Designing a minibinder against an ABM domain

How does a small protein hold on to a surface where greasy side chains lie among charged and polar ones? It has to cover the nonpolar parts without burying polar groups that are left with no partner. That is the problem posed by this site, made of helices, strands and loops, on an ABM domain-containing protein from Pseudomonadota.

Here is the target: MFLLLAELNAAPSATREVENILKGLVEVARSESGNLAYAVHRQQESATAFVLYELYRDRAACNEHLASTPVQQALKRFEHLLAAPPRIVFCDTVAAAGVG

And here is our starting binder, 83 residues long: GKSLNFLITVNFKDSKGYSFFALFILEVSDENKLEGFEPLMLFAWENGKHINEKLSSEEKREIAERYVLKNKDEFIRELRELQ

The two are predicted to dock like this:
């Protein structure tokens, strides 16, 4: 499996808009057979920070998601809504339980 | 040969002190040649604030492309180590 783990820090005035966009991306992922999990979290210690857990069957499925029109539109909007660049980590799964 | 697609994030600074983040897909051939480059997100900032009003989307894409092309051999070398 292939993990995309991301931290997004919204500008204070844009936090609700970022959250709404991310909720929309959860719905996009529901229709993608290559997505195994898509979870959006608020960090406990920051009112403006979100953590995304995106698990895919493989790198190709992740690439297809990121290249899709609704996701590209969201990424372009984030360029003006985030206070800082996202932190993004790509991982190959070594072992897993309770997924799939 | 079949090409592979890699997701890459980079952070870099230009000579004017502007900071850049780019998320992009690199397409690399079996012969380790850069076949394609697709930017997915481009972020520019100065002193902790984005500067999207100072740079057009086209200007950001050109800056990111020049950085990727200038450093392509290093990117490809690092990606080979992941194979």
């Amino acid at each position: 499996m292939f993990l995309l783990l991301a931290e997004l820090n919204a500008a204070p005035s844009a936090t609700r808009e970022v959250e709404n966009i991310l909720k929309g991306l959860v719905e996009v992922a529901r229709s993608e057979s290559g997505n195994l999990a898509y979870a959006v979290h608020r960090q406990q210690e920051s009112a403006t920070a979100f953590v995304l857990y995106e698990l895919y069957r493989d790198r190709a499925a992740c690439n297809e998601h990121l290249a899709s029109t609704p996701v590209q539109q969201a990424l372009k909007r984030f360029e003006h809504l985030l206070a800082a660049p996202p932190r993004i980590v790509f991982c190959d799964t070594v072992a897993a339980a309770g997924v799939g | 040969g079949k090409s592979l697609n890699f997701l890459i994030t980079v952070n870099f600074k230009d000579s004017k002190g502007y900071s850049f983040f780019a998320l992009f897909i690199l397409e690399v051939s079996d012969e380790n040649k850069l076949e394609g480059f697709e930017p997915l997100m481009l972020f520019a900032w100065e002193n902790g604030k984005h500067i999207n009003e100072k740079l057009s989307s086209e200007e950001k894409r050109e800056i990111a492309e020049r950085y990727v092309l200038k450093n392509k051999d290093e990117f490809i070398r690092e990606l080979r180590e992941l194979q």

All the structures are computed, as is every verdict on whether binding goes up, goes down or holds steady; nothing is measured. Mutations are always in the binder, and each design is compared with the best so far, which we call the baseline.

Design 1. We begin with I8V+L42Q. Ile8, in the binder's first strand, grazes the target's Phe90, while Leu42, in the fourth, makes a backbone hydrogen bond to the target's Glu79. The design ranks level with the baseline, so we keep the starting sequence. Val8 has no steady contact, and Gln42 retains the bond, which needs no particular side chain.

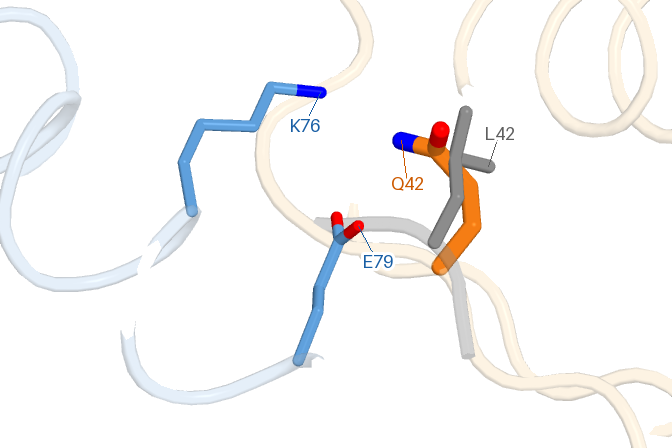
L42Q near the target's Lys76 and Glu79, with the old side chain gray, the new one orange and target residues blue. Each close-up shows one of several predicted models, with close polar atoms joined by dashes; some don't hold up in repeat predictions, and the text doesn't count them.

Design 2. Next comes M41A+N52R. Met41 lies against the target's Leu75, Phe78 and Pro86, and Asn52, in a loop, hydrogen-bonds to the backbone of Glu79. Predicted affinity hardly moves, and neither mutation is kept. Ala41 reaches only Leu75, and Arg52 loses hold of the target. The binder's Phe43 shifts onto Phe78 and Pro86, perhaps compensating.

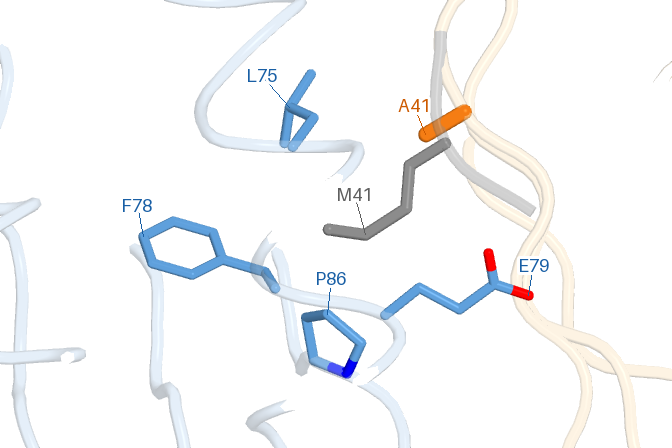
M41A with the target's Leu75, Phe78, Glu79 and Pro86.

Design 3. In T9N+L42F, we replace Thr9, which rests on the target's Ile88 and Phe90, and Leu42, with its backbone bond to Glu79. The result is a tie, and the baseline stands. Asn9 trades packing for a hydrogen bond to the Ile88 backbone, possibly an even exchange, while Phe42 preserves the bond to Glu79.

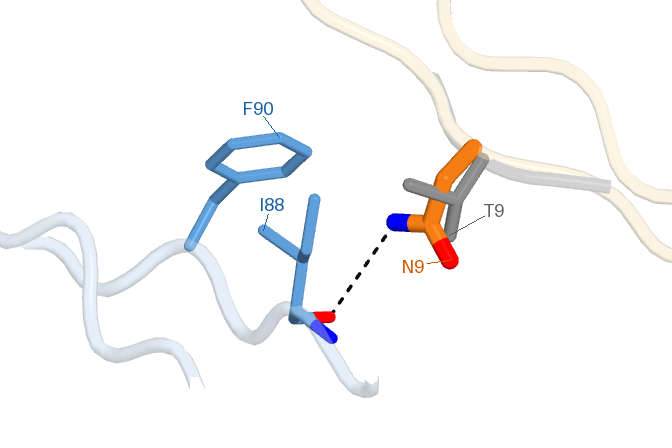
T9N with the target's Ile88 and Phe90.

Design 4. Now take L42V alone, again at the residue whose backbone bonds to the target's Glu79. It scores above the baseline and takes its place. The bond persists, the binder's Phe43 gains the target's Pro86, and the binder's Arg61 forms a salt bridge with Glu79. Valine branches at its beta carbon, unlike leucine, glutamine or phenylalanine, and may therefore steady this strand.

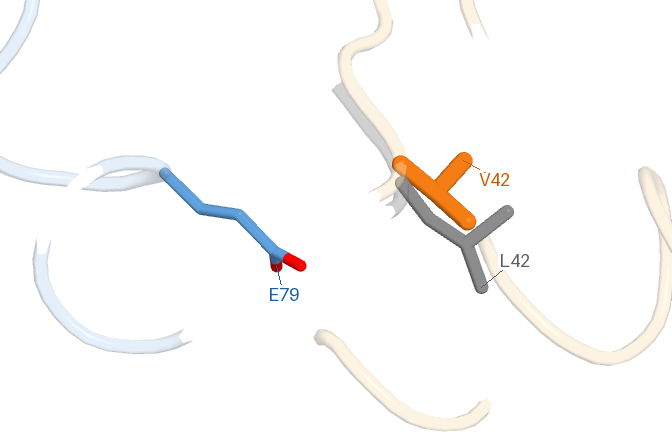
L42V with the target's Glu79.

Design 5. L7P+W45F alters two strands. Leu7 touches the target's Cys62, Asn63, Leu66 and Phe90, and Trp45 sits on its Pro85. The pair is expected to enhance affinity, and both enter the baseline. Pro7 meets Phe2, Arg59 and Phe90 of the target, while Phe45 covers Ala84 and Pro85. Proline often disrupts strands, but these compact rings may simply fit better; we cannot divide the credit.

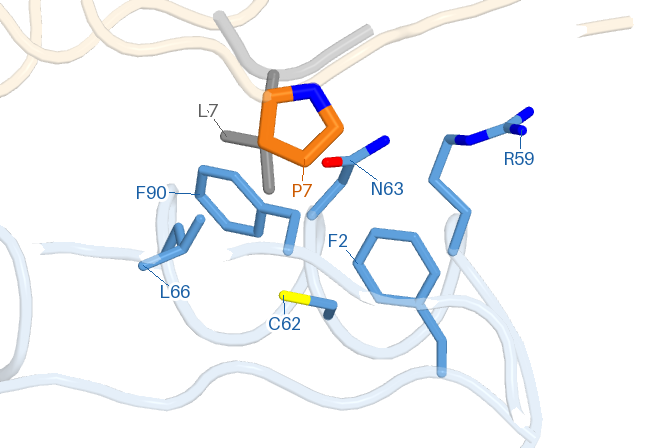
L7P with the target's Phe2, Arg59, Cys62, Asn63, Leu66 and Phe90.

Design 6. Consider M41A+H50N. Met41 now contacts the target's Leu75, Glu79 and Pro86, and the loop residue His50 only brushes its Leu82. This design ranks higher, and we carry both forward. Ala41 keeps just Leu75, and Val42 loses its backbone bond, but Asn50 hydrogen-bonds to the backbones of Glu79 and Leu82. Its amide plausibly satisfies exposed backbone groups, although neither mutation is tested alone.

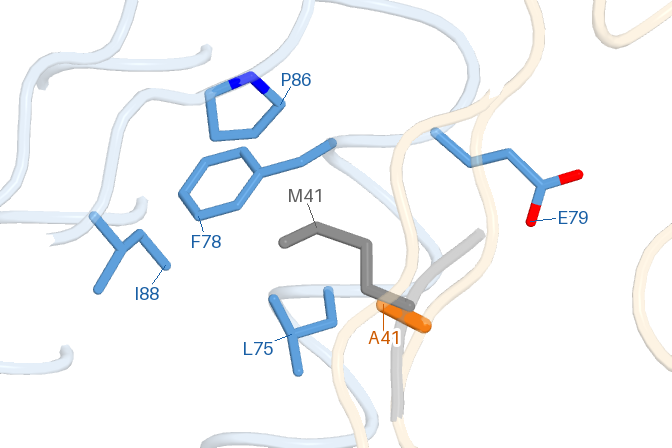
M41A with the target's Leu75, Phe78, Glu79, Pro86 and Ile88.

Design 7. With L4E+I25L, we change Leu4, which skims the target's Arg59, and Ile25, which leans on its Asn63. The pair is expected neither to help nor to hurt, and is set aside. Glu4 makes a salt bridge with Arg59, and Leu25 keeps the Asn63 contact. An exposed ion pair may barely repay the cost of shedding water.

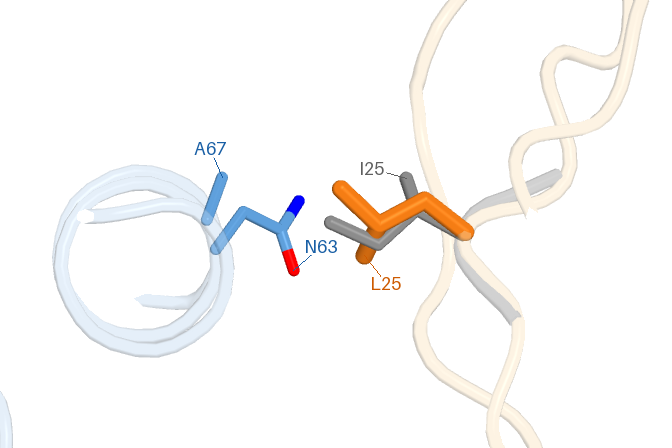
I25L with the target's Asn63 and Ala67.

Design 8. K33E+F75Y involves the binder's third strand and its helix, where neither original residue steadily touches the target. The ranking is essentially unchanged, so the baseline stays. The replacements make no lasting contact either, which probably explains the indifference.

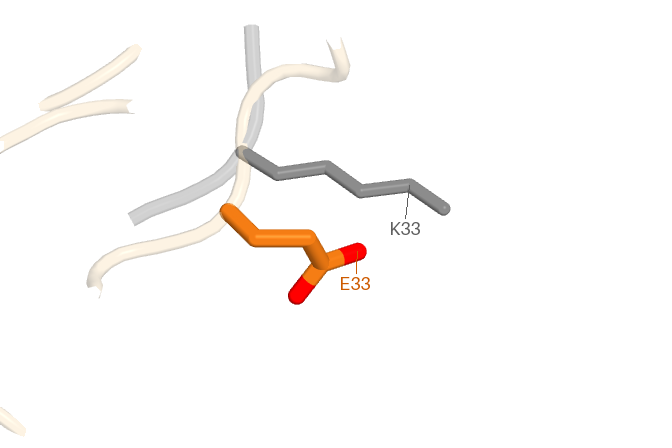
K33E, with no target residue near enough to draw.

Design 9. In I25L+K60R, Ile25 starts against the target's Asn63, and Lys60, on the binder's helix, starts in a salt bridge with Glu79. The design scores below the baseline and is dropped. Both interactions survive, so the contacts do not explain the decline. Since I25L is tolerated in design 7, suspicion falls on the bulkier head of Arg60.

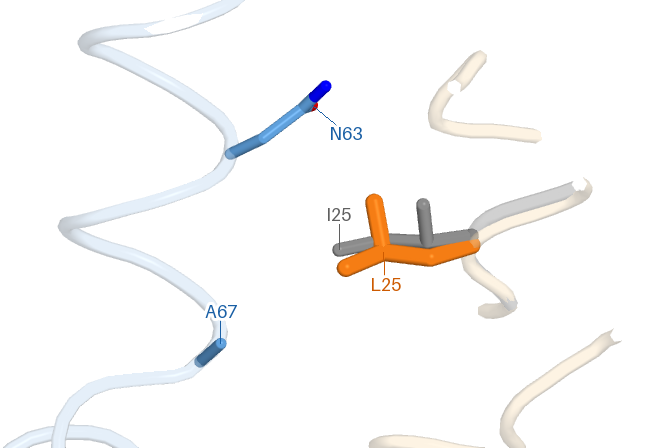
I25L beside Asn63 and Ala67 of the target.

Design 10. L4E+E35L combines Leu4, at the fringe of the target's Arg59, with Glu35, which has no regular partner on the target. The design comes out even, and we keep the baseline. Glu4 again pairs with Arg59 to no evident benefit, and Leu35 stays out of the interface.

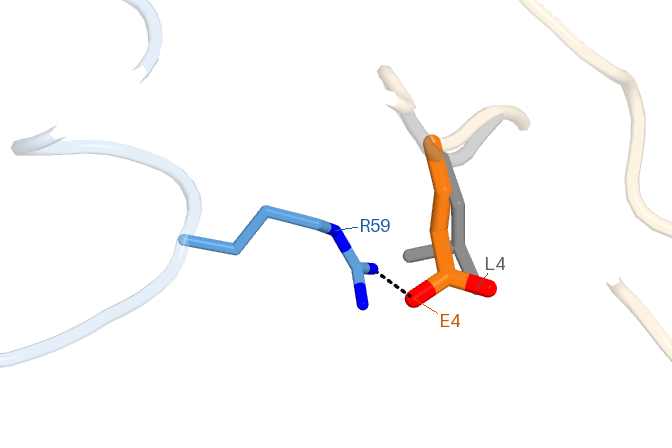
L4E with the target's Arg59.

Design 11. F21L+F43I replaces two aromatic residues. Phe21 covers the target's Pro85, Pro86 and Ile88, and Phe43 spans Phe78, Glu79, Leu82 and Pro86. The pair is expected to reduce affinity sharply, and we discard it. Leu21 retains only Pro86, Ile43 only Glu79 and Pro86, and the binder's Asn50 loses its bond to Leu82. The smaller side chains probably leave this nonpolar patch poorly covered.

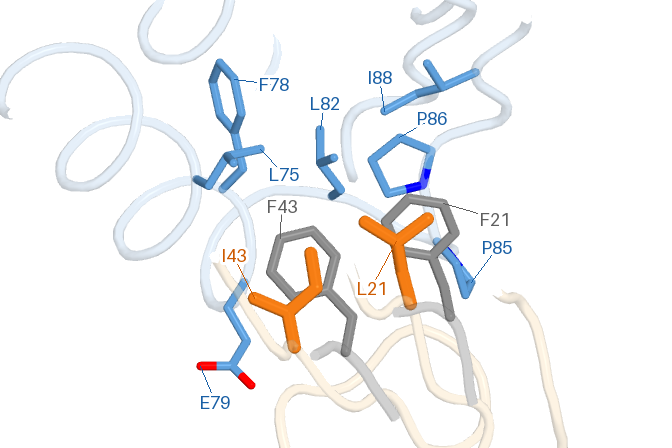
F43I and F21L with the target's Leu75, Phe78, Glu79, Leu82, Pro85, Pro86 and Ile88.

Design 12. Here is L4E by itself, replacing the leucine that grazes the target's Arg59. It ranks alongside the baseline and is not adopted. The salt bridge forms once more, so even without a second mutation to mask it, this ion pair brings no clear predicted gain.

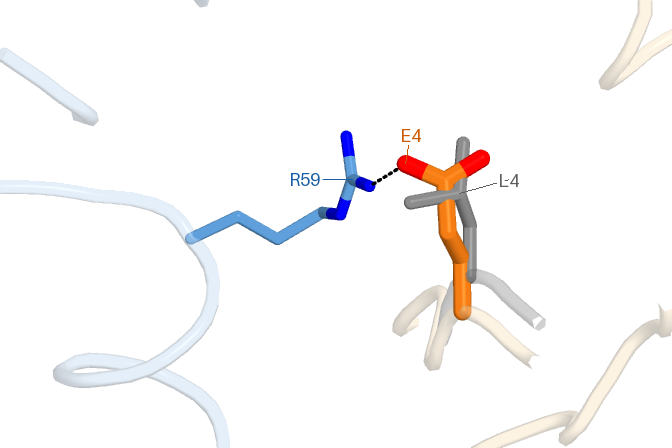
L4E beside Arg59 of the target.

Design 13. We turn to A44V+E74K, in the binder's fourth strand and helix. Neither Ala44 nor Glu74 has a steady target contact. The design ranks higher and becomes the baseline. Neither new residue engages the target, though Val42 regains its backbone bond to Glu79 and the binder's Asn52 swaps its hydrogen bond for contact with the target's His80. Valine may stabilize the strand, or the charge reversal may matter; the contacts leave this open.

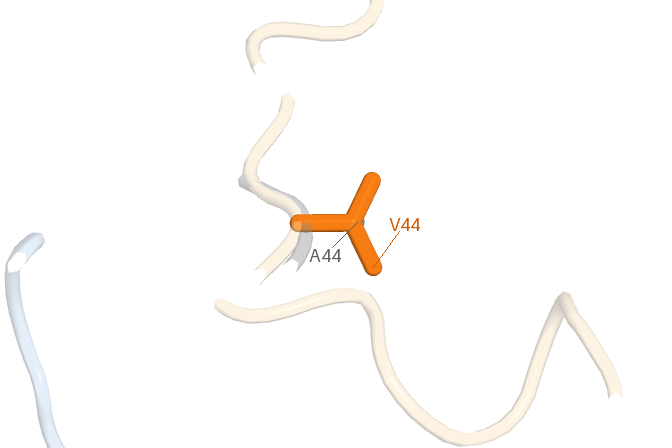
A44V, with no target residue within drawing range.

Design 14. L23H+S57T changes Leu23, which rests on the target's Phe90, and Ser57, which brushes its Lys76. It scores far below the baseline and goes no further. His23 moves to Leu66 and Leu75, hydrogen-bonding to the Leu66 backbone, while Thr57 has no steady contact. The binder's Asn5 loses its backbone bonds to Arg59 and Asn63. A polar ring among nonpolar residues may be dislodging the first strand.

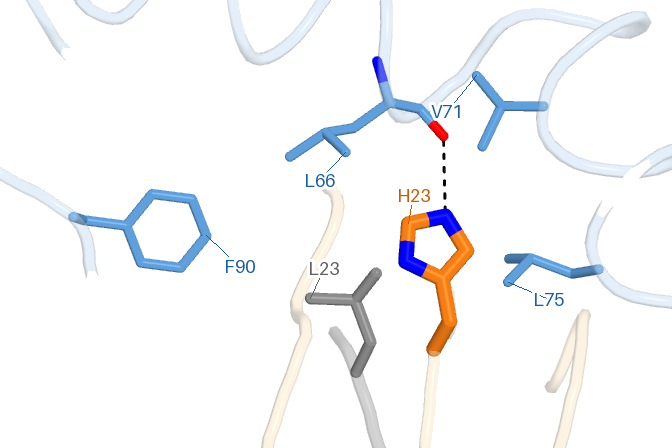
L23H with the target's Leu66, Val71, Leu75 and Phe90.

Design 15. In P7K+K60L, we replace Pro7, which sits against the target's Phe2, Arg59 and Phe90, and Lys60, the partner of Glu79. These mutations are expected to hurt badly, and the baseline stands. Lys7 hydrogen-bonds to Asn63 and lies along Leu66 and Phe90, while Leu60 loses contact. Either a charge in greasy surroundings or the missing salt bridge could be responsible.

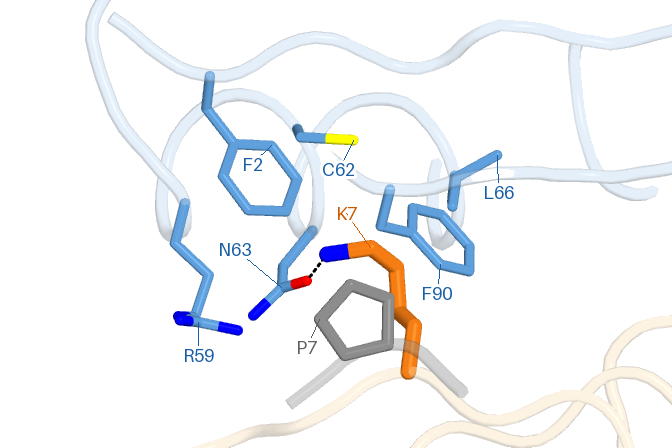
P7K with the target's Phe2, Arg59, Cys62, Asn63, Leu66 and Phe90.

Design 16. Next is L40W+N50S. Leu40 touches the target's Leu66, and Asn50 bonds to the backbones of Glu79 and Leu82. The design ranks lower, and we leave it. Trp40 spreads over Asn63, Leu66, Ala67 and Gln72, but Ser50 scarcely reaches its former partners. The lost hydrogen bonds may outweigh the added packing, or tryptophan may crowd the binder's Ile25, which loses Asn63.

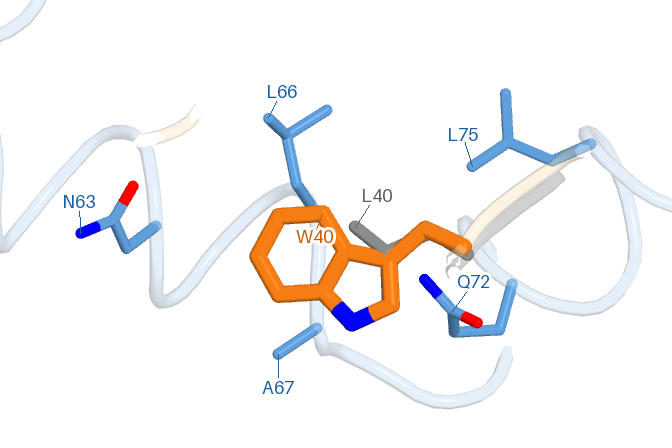
L40W with the target's Asn63, Leu66, Ala67, Gln72 and Leu75.

Design 17. F21L+L40H changes Phe21, on the target's Pro85, Pro86 and Ile88, and Leu40, on its Leu66. Predicted affinity holds steady, and the baseline remains. Leu21 keeps both prolines, while His40 meets Ala67 and hydrogen-bonds to Gln72. That F21L is tolerated here suggests F43I does most of the damage in design 11, though it is never isolated.

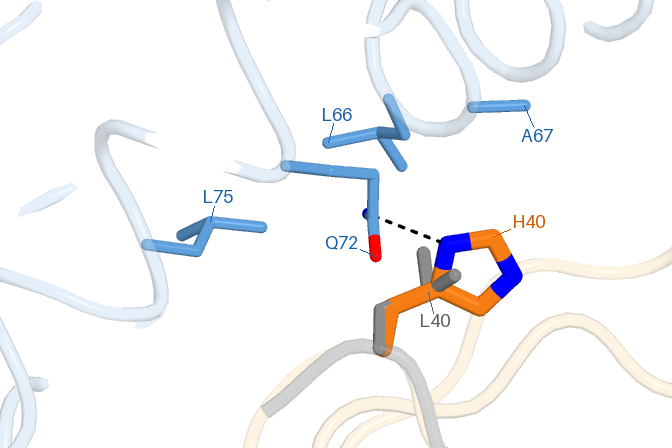
L40H with the target's Leu66, Ala67, Gln72 and Leu75.

The best overall is design 13, which carries L7P+M41A+L42V+A44V+W45F+H50N+E74K. It ranks far above the start, and its interface is predicted with confidence.

Its sequence is: GKSLNFPITVNFKDSKGYSFFALFILEVSDENKLEGFEPLAVFVFENGKNINEKLSSEEKREIAERYVLKNKDKFIRELRELQ

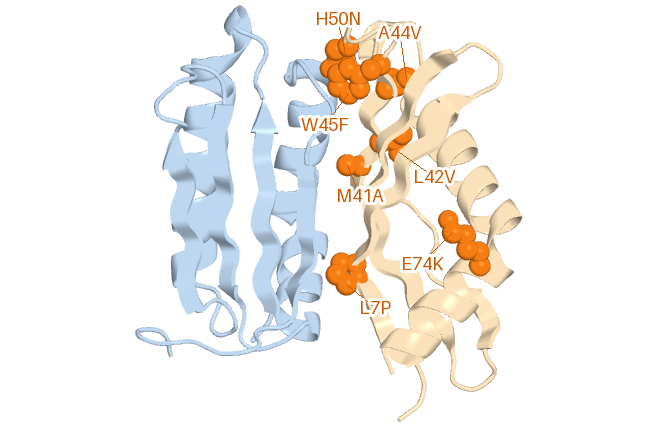
The final complex, with the target pale blue, the binder pale orange and side chains that differ from the start as orange spheres.

So what does this target want? The predictions favor nonpolar cover for its stretch from Phe78 to Ile88, with an aromatic ring at binder position 43, phenylalanine at 45, and phenylalanine or possibly leucine at 21. Near the target's Phe90, they favor uncharged, nonpolar residues, namely Pro7 and Leu23. Alanine suffices at 41, and valine is preferred at 42.

The favored polar contacts are largely with backbone groups: the binder's Asn5 bonding to Arg59 and Asn63, Val42 to Glu79, and Asn50 to Glu79 and Leu82. The binder's Lys60 adds a salt bridge to Glu79. Remembering that most mutations come in pairs, the predictions argue against shrinking Phe43, shortening Asn50, replacing Lys60, or putting histidine at 23 or lysine at 7. And they give little reward for an extra salt bridge to the target's Arg59.